# An antibody Fv against a Saccharothrix acyl carrier protein

The target is acyl carrier protein from Saccharothrix: MSVEIVNAISTVIRELIPEYEGDIDLSSNFEEMGVDSLSRVDLVVALEREFSVTIPDSVLAELTTVGDLVAFVESAETAGSVAR

The starting Fv, with heavy (H:) and light (L:) chains each numbered sequentially: VH: QVQLQESGPGLVKPSETLSLTCTVSGGSISSSVLIWGWIRQPPGKGLEWIGSIYYGGSTNYNPSLKSRVTISVDTSKNQFSLKMNSMTAADTAVYYCARLGVQYIEESDTFRPSRVDYWGQGTLVTVSS VL: QSALTQPPSVSGAPGQRVAISCTGSSANIGAGNNVHWYQQLPRTAPKLLIYGNSKRPSGVPDRFSGSQSGTSASLVITGLQPEDEADYFCQSYDNSVSGLVFGTGTKVTVL

Predicted starting complex, target first:
């Protein structure tokens, strides 16, 4: 799970910020990699689709590192499980 | 990858306060979006949820224990803690710290604990005079 | 206080099928809250076995399966192995206590 999530994040960041040449790991800081607020939205949308999770705006505002995002996706409950 | 380890006294006298600490490794407790919790198991019996803490300091406690329980976070040490007052023999149990799954409730824009993703090793706390 | 009800014990010979029921209420399973299952080997911490009613974490054999219907859930073990001898607990979220609720536990004995 974690490896799959890290790989997905890396793939999307390489697409969004093709000039970034550094390593991408759990400690990588979004701001330092040049992932701005708009790019963060694109990253989140990609992960929501791939892993069938919801990443709300309040979580998006708290994202600092790749590790933060990995931990949330890993811990999130799969969509559609709560009945009315 | 994430590992949790409880520490604290194994023996507590009746009426005294239990204080336990959970040290997190392989992940950060200062992650803004995770839920951490405490669960206990009396010897030979079932599991009881004690409470949880969202990283921002919001707590939720089992109503049967709420008056005696405090859960807190120390981000500088990558730790969270349990304090339980007025211990009795009925509180003798193995105490587990945990990282909990997070469920987002879209209708109210809120989060709640769901499953237990990672359990600590557990520490036996005996309450005896 | 509130607990999900499980049979105290079930047993089977190696290779057999055993099922463990988990009965809740309208405040938990009946409210549509997911059911999770934990295996606890002797003198060890529990570990996640089934989550989201029926999903298996990586490393859990497919002979373990979970299901949910109405206010109840079930864990099924097929091809029972000696190493499956353990305590099994179901768990859900209870709206009335706004927190986690666990089952009473089932000891599986392999004959």
């Amino acid at each position: 799970m974690s490896v799959e999530i890290v790989n997905a994040i890396s793939t999307v960041i390489r697409e969004l910020i093709p000039e970034y040449e550094g390593d991408i790991d759990l400690s990588s800081n979004f701001e330092e990699m040049g992932v701005d607020s708009l790019s963060r939205v694109d990253l989140v949308v990609a992960l929501e689709r791939e892993f069938s999770v919801t990443i709300p705006d309040s979580v998006l505002a708290e994202l600092t590192t790749v590790g933060d995002l990995v931990a949330f996706v890993e811990s999130a409950e799969t969509a559609g499980s709560v009945a009315r | 990858q994430v590992q949790l380890q409880e520490s604290g006294p194994g023996l507590v006298k009746p009426s005294e306060t239990l204080s336990l600490t959970c040290t997190v490794s392989g992940g950060s407790i200062s992650s803004s979006v995770l839920i951490w919790g405490w669960i206990r198991q009396p010897p030979g019996k079932g599991l009881e949820w004690i409470g949880s803490i969202y990283y921002g300091g919001s707590t939720n406690y089992n109503p049967s224990l709420k008056s005696r329980v405090t859960i807190s976070v120390d981000t500088s040490k990558n730790q969270f803690s349990l304090k339980m007052n007025s211990m009795t023999a009925a509180d003798t149990a193995v105490y587990y710290c945990a990282r909990l799954g997070v469920q987002y409730i879209e209708e109210s824009d809120t989060f709640r604990p769901s499953r237990v993703d990672y359990w600590g090793q557990g520490t036996l706390v005996t309450v005896s005079s | 206080q509130s607990a999900l009800t499980q049979p105290p014990s079930v047993s089977g010979a190696p290779g057999q099928r055993v099922a463990i029921s988990c009965t809740g209420s309208s405040a938990n399973i009946g409210a549509g809250n997911n059911v999770h299952w934990y295996q606890q080997l002797p003198r060890t911490a529990p570990k996640l076995l089934i989550y989201g009613n029926s999903k298996r974490p990586s490393g859990v054999p497919d002979r373990f399966s979970g299901s949910q219907s109405g206010t109840s859930a079930s864990l099924v073990i097929t091809g029972l192995q000696p190493e499956d001898e353990a305590d099994y607990f179901c768990q859900s979220y209870d709206n009335s206590v706004s927190g986690l609720v666990f089952g009473t536990g089932t000891k599986v004995t392999v004959l």

All structures and changes in binding are computed predictions, unconfirmed by measurement.

## CDR-H3 and the surrounding loops

Trial 1 pairs H:Y104->F with H:I105->V. The tyrosine rests on the target's T54 and P56 (target residues carry no prefix), while the isoleucine only grazes V82. The binding outlook is likely negative. The variant has no reliable pose, so we cannot tell whether the missing hydroxyl or the shorter neighbor is responsible.

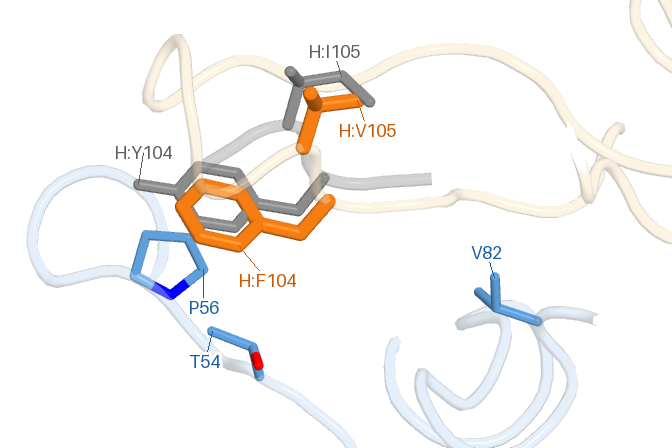
H:Y104->F and H:I105->V near T54, P56 and V82, with old side chains gray, new ones orange and target residues blue. Each close-up shows one of several predicted models, with close polar atoms joined by dashes; the text goes by what most predictions agree on, which may be fewer bonds.

Trial 2 makes L:G32->H and L:N34->S in CDR-L1, where the glycine brushes A83 and the asparagine hydrogen-bonds to E77. The predicted effect on binding is unfavorable, and the placement is uncertain. Serine may be too short to reach E77, or histidine may crowd the loop.

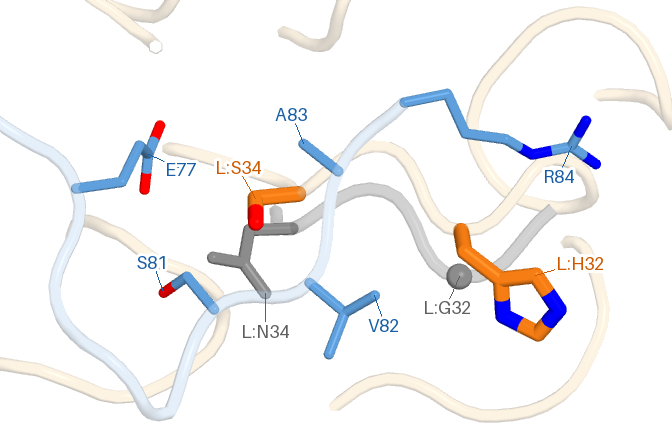
L:N34->S and L:G32->H with the target's E77 and S81 through R84.

Trial 3 combines H:F111->M and L:K55->Q. The CDR-H3 phenylalanine lies against P56 and V59, and the CDR-L2 lysine touches and hydrogen-bonds to T78. The complex is predicted to form less readily, with no trustworthy pose. A flexible methionine may cover that nonpolar patch less well than a ring, though the lysine's loss could matter as much.

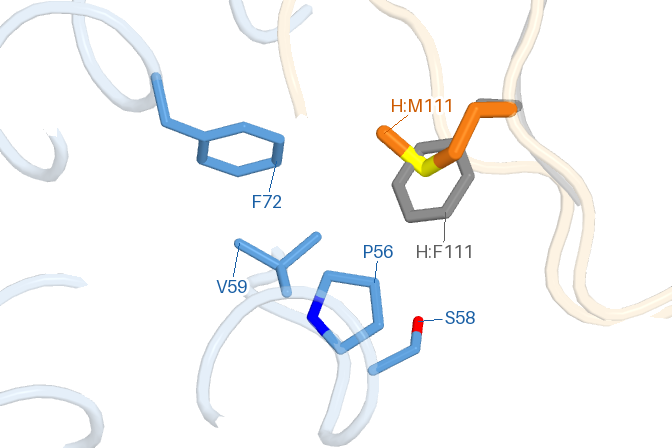
H:F111->M beside P56, S58, V59 and F72.

Trial 4 tries H:S32->R, at a CDR-H1 serine touching E62, together with L:K55->Y at the lysine bonded to T78. Honestly, this mutant looks like a step backward in the predictions. Arginine beside a glutamate sounds attractive, but no dependable pose emerges to show a salt bridge or separate the two substitutions.

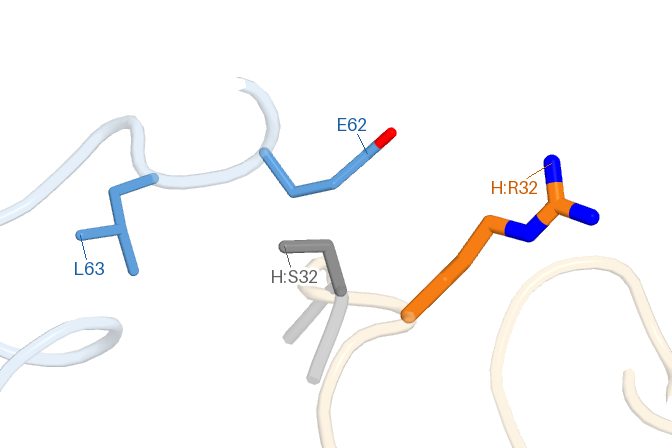
H:S32->R near E62 and L63.

Trial 5 is H:Y104->L alone, replacing the ring over T54 and P56. Predicted affinity decreases relative to the parent, which is still the starting design. The pose is again unresolved, but hydrophobicity alone seems insufficient here, perhaps because a flat ring fits proline better than a branched chain does.

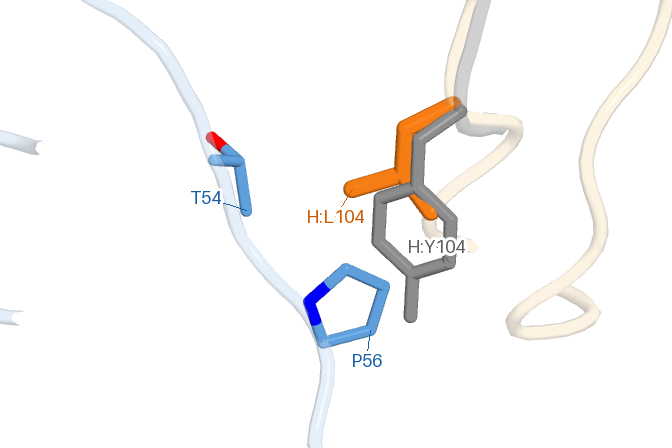
H:Y104->L beside T54 and P56.

## The target surface from E62 to E77

Trial 6 makes H:S31->Y in CDR-H1 and H:D117->I at the base of CDR-H3. The serine barely reaches D68, and the aspartate skims E74 and S75. The binding outlook is likely neutral, so the parent stays. H:Y31 now lies against D68, and both H:I117 and H:V102 pack against S75, but this extra contact apparently buys little.

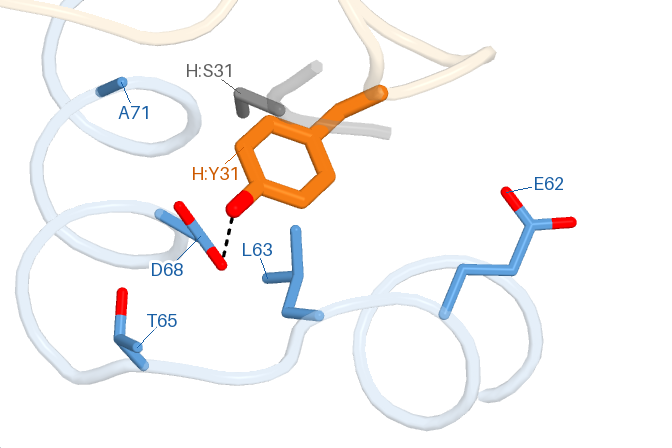
H:S31->Y with E62, L63, T65, D68 and A71.

Trial 7 introduces H:D109->W and H:R115->W in CDR-H3. The aspartate hardly touches S58, whereas the arginine forms a salt bridge with E77 and a hydrogen bond to the E74 backbone. The computed effect on binding is unfavorable, and no convincing pose is found. Two bulky indoles may be more than this loop can accommodate.

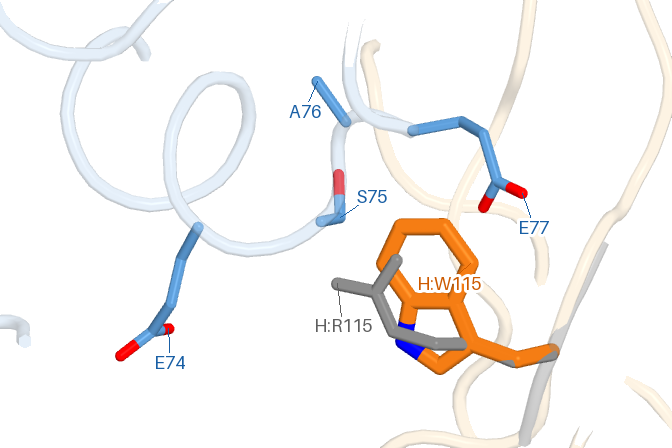
H:R115->W, laid onto the parent's pose, near E74, S75, A76 and E77.

Trial 8 pairs H:Y55->R in CDR-H2 with L:G52->Q in CDR-L2. The tyrosine hydrogen-bonds to E62, and the glycine has no steady contact. The complex is predicted to form more readily, and this becomes the parent. H:R55 makes a salt bridge with E62, while L:Q52 lies against E77 and hydrogen-bonds to T78. L:H36 also gains a hydrogen bond to E77, although L:K55 stops packing against T78. Both the positive charge and the amide plausibly suit this acidic surface, and neither can take sole credit.

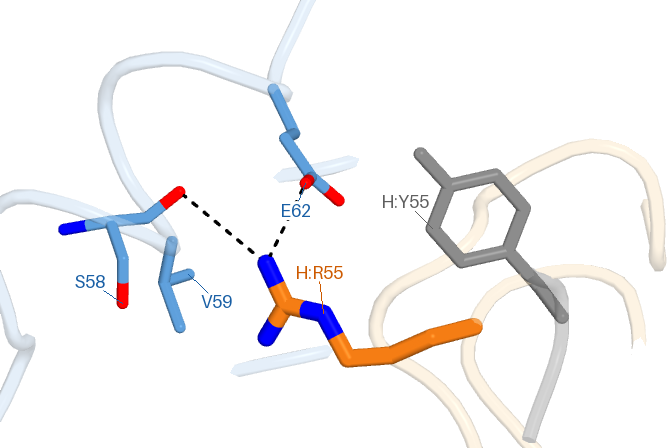
H:Y55->R with S58, V59 and E62.

Trial 9 takes H:S31->Y by itself, with the serine still only brushing D68. In the predictions it looks like a wash, and it is not kept. The ring spreads over G67, D68 and A71, while L:N34 loses its packing against E77. The gain and loss may cancel, or the new contact may simply be shallow.

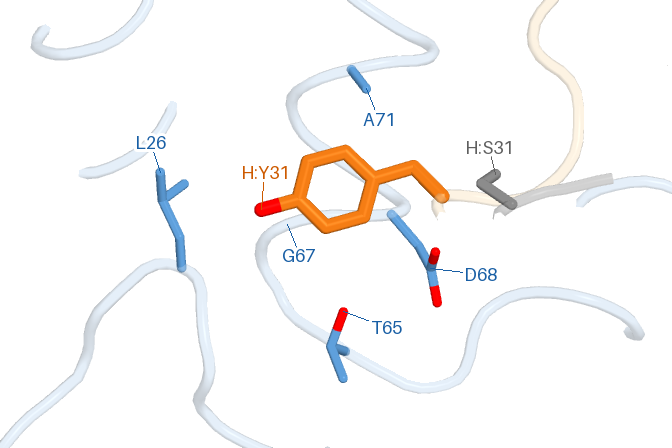
H:S31->Y near L26, T65, G67, D68 and A71.

Trial 10 combines H:S31->G, at that same lightly engaged serine, with H:R99->W. This CDR-H3 arginine forms a salt bridge with E74 and a hydrogen bond to S75. Predicted affinity falls sharply, and the Fv cannot be placed with confidence. Trading a charge pair for a bulky neutral ring is the natural suspect, but the glycine may contribute.

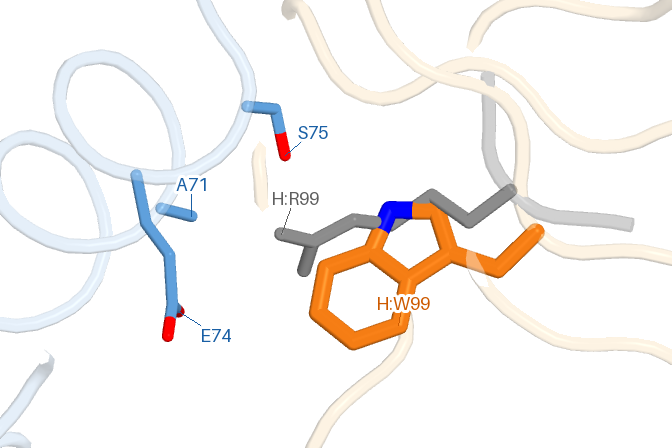
H:R99->W beside A71, E74 and S75.

## CDR-H3 and the end of the target's last helix

Trial 11 is H:R115->T, replacing the arginine that holds E77 and the E74 backbone. The binding outlook is likely positive, and the threonine is carried forward. The pose shifts, with H:T115 touching and hydrogen-bonding to T78. The backbones of H:L100 and H:V102 gain hydrogen bonds to S75, and H:Q103 gains one to the G80 backbone, while H:V102, H:Q103 and H:S114 give up contacts with E77. A small polar side chain probably lets the loop settle along the helix in a way that is worth more than the salt bridge.

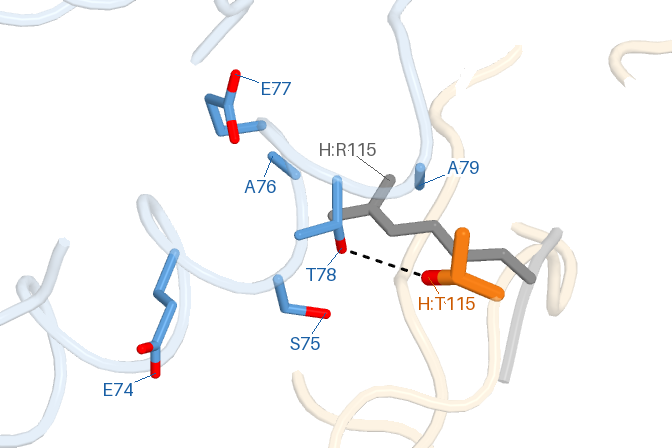
H:R115->T along the target's E74 through A79.

Trial 12 makes H:V102->I and H:T115->R. The valine holds S75 through backbone hydrogen bonds, and the threonine engages T78. The predicted effect on binding is unfavorable. The pose moves, and H:R115 finds the E74 backbone without recovering its salt bridge. H:I102 packs against F72 and S75 and pairs with the backbones of S75 and E77, but the bonds from H:L100 to S75, H:Q103 to G80 and H:S114 to A79 disappear. The loop seems to slip back toward its earlier seating.

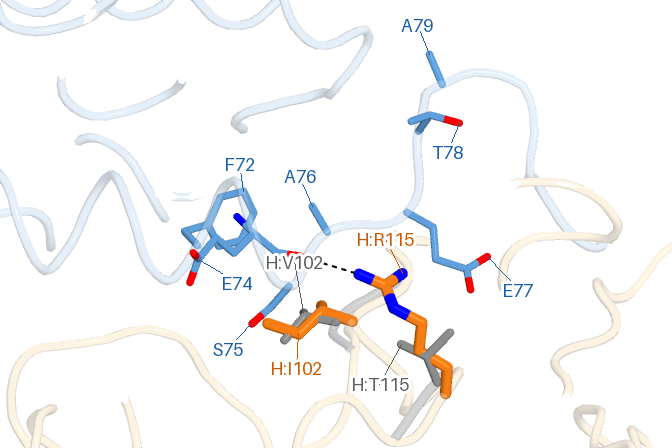
H:V102->I and H:T115->R with F72 and E74 through A79.

## CDR-H1 and CDR-H3 across the helical face

Trial 13 pairs H:S31->Y with H:V33->F. The serine grazes D68, and the valine sits against V59, E62 and F72. The complex is predicted to form more readily, and both substitutions enter the parent. H:F33 keeps the valine's contacts and adds S58. H:Y31 now hydrogen-bonds to the V59 backbone and lies against E62, L63 and D68. Since the tyrosine alone was neutral in an earlier parent, I suspect that the phenylalanine fills out the nonpolar patch and helps position it, though H:V33->F is never tested alone.

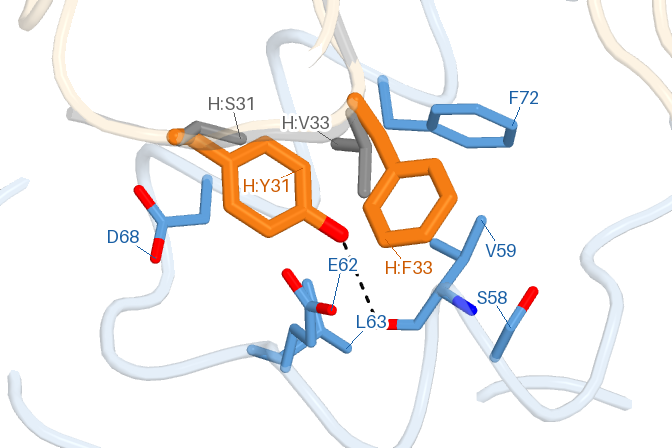
H:V33->F and H:S31->Y among S58, V59, E62, L63, D68 and F72.

Trial 14 combines H:S32->K and H:D117->I. In this parent the serine hydrogen-bonds to E62, and the aspartate touches and hydrogen-bonds to T78. Honestly, the modelled mutant looks like a big step backward. The lysine barely reaches E62, the isoleucine lies against S75, and the pose shifts, costing H:Y31 its bond to V59 and H:L100 its bond to S75. H:D117->I was tolerated in trial 6, when the aspartate had little to do. Here each substitution removes a hydrogen bond, so either could be responsible.

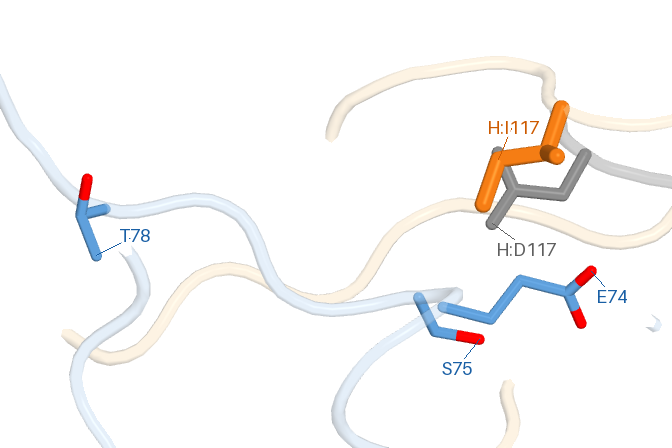
H:D117->I near E74, S75 and T78.

Trial 15 is H:Y104->E, again at the ring covering T54 and P56. Predicted affinity decreases against the parent. The residue leaves that patch and makes backbone hydrogen bonds with S81 and A83, while H:D109 gains one to S58. These apparently do not repay the lost packing. Along with trials 1 and 5, this suggests a preference for tyrosine itself.

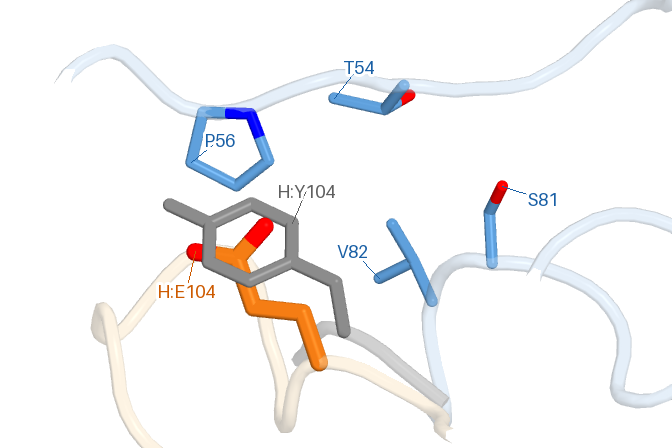
H:Y104->E with T54, P56, S81 and V82.

Trial 16 tests H:T115->R alone, removing the threonine that touches and hydrogen-bonds to T78. The binding outlook is likely strongly negative. Arginine bonds to the backbones of E74 and A76, the pose shifts, and H:V102 and H:S114 return to E77. Over in CDR-H1, H:Y31 loses V59, E62 and L63. This one side chain appears to set how the whole Fv sits.

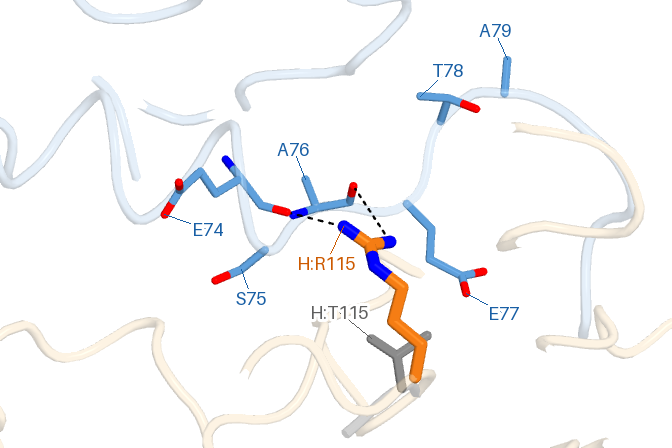
H:T115->R along E74 through A79.

Trial 17 combines H:T115->R, at the T78 contact, with L:Q52->G. The glutamine now hydrogen-bonds to the E77 backbone and rests on A79 and G80. The computed effect on binding is strongly unfavorable. Glycine makes no lasting contact, and the rearrangement of trial 16 recurs, including the losses at H:Y31. Arginine alone is already so costly that the glutamine's share cannot be judged.

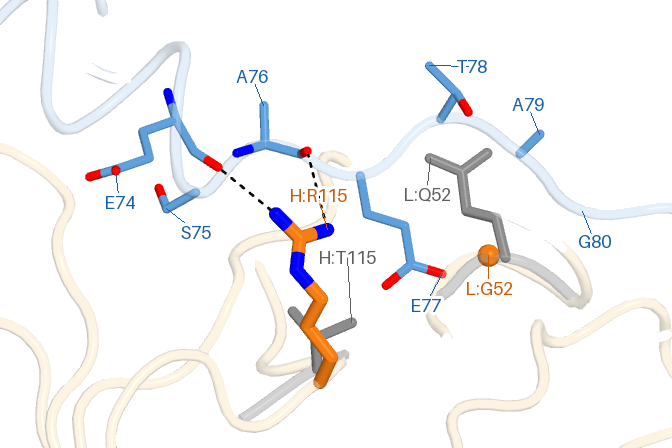
H:T115->R and L:Q52->G with E74 through G80.

Trial 18 applies H:V102->I and H:T115->R to the current parent, where the valine's backbone holds S75 and the threonine holds T78. The complex is predicted to form far less readily. The pose shifts, with H:I102 reaching F72 and H:R115 bonding to the E74 backbone. H:Y31 slides off V59, E62 and L63 onto G67 and A71, much as it lay in trial 9. The penalty may exceed that of trial 12 because there is now a well-seated tyrosine to dislodge.

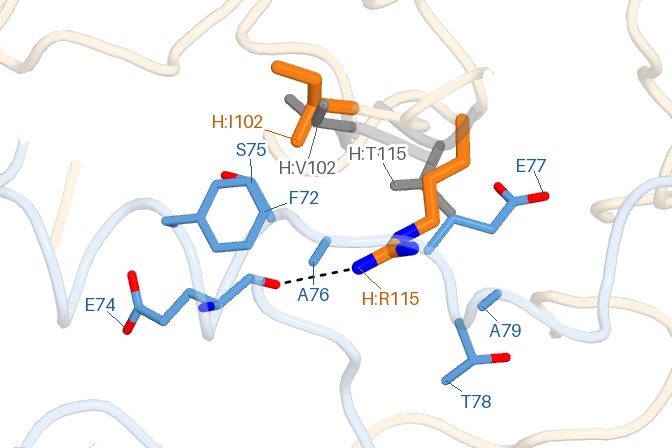
H:V102->I and H:T115->R beside F72 and E74 through A79.

## The interface as a whole

The best design is that of trial 13, carrying H:S31->Y, H:V33->F, H:Y55->R, H:R115->T and L:G52->Q. Its predicted binding is far better than that of the start, and its modelled interface is moderately confident.

Its sequence is: VH: QVQLQESGPGLVKPSETLSLTCTVSGGSISYSFLIWGWIRQPPGKGLEWIGSIYRGGSTNYNPSLKSRVTISVDTSKNQFSLKMNSMTAADTAVYYCARLGVQYIEESDTFRPSTVDYWGQGTLVTVSS VL: QSALTQPPSVSGAPGQRVAISCTGSSANIGAGNNVHWYQQLPRTAPKLLIYQNSKRPSGVPDRFSGSQSGTSASLVITGLQPEDEADYFCQSYDNSVSGLVFGTGTKVTVL

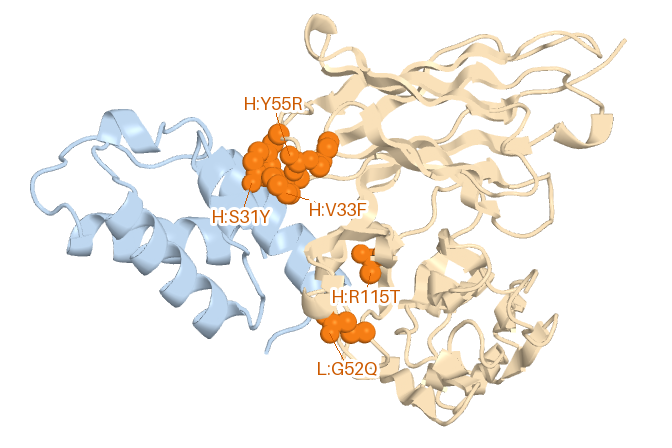
The final complex, with the target pale blue, the binder pale orange and the side chains that differ from the start as orange spheres.

The predictions favor aromatic cover over the target's T54, P56, V59 and F72, supplied by H:Y104, H:F111 and H:F33, with H:Y31 bonding to the V59 backbone alongside. The acidic residues suit polar or positive partners: H:S32 at E62, H:R99 and H:Y118 at E74, and L:Y51 and L:Q52 at E77. H:R55 is retained, but its salt bridge is not among the final contacts, so its role is uncertain.

At the end of the last helix, the predictions favor short hydrogen-bonding side chains, with H:T115 and H:D117 on T78 and the CDR-H3 backbone against S75. The clearest things to avoid are arginine at H:115 and leucine or glutamate at H:104. Tryptophan in CDR-H3 and long basic residues at H:32 also fare poorly, though only in paired substitutions. Even on this acidic target, added positive charge is no sure gain, and the seating of the loops appears to matter more.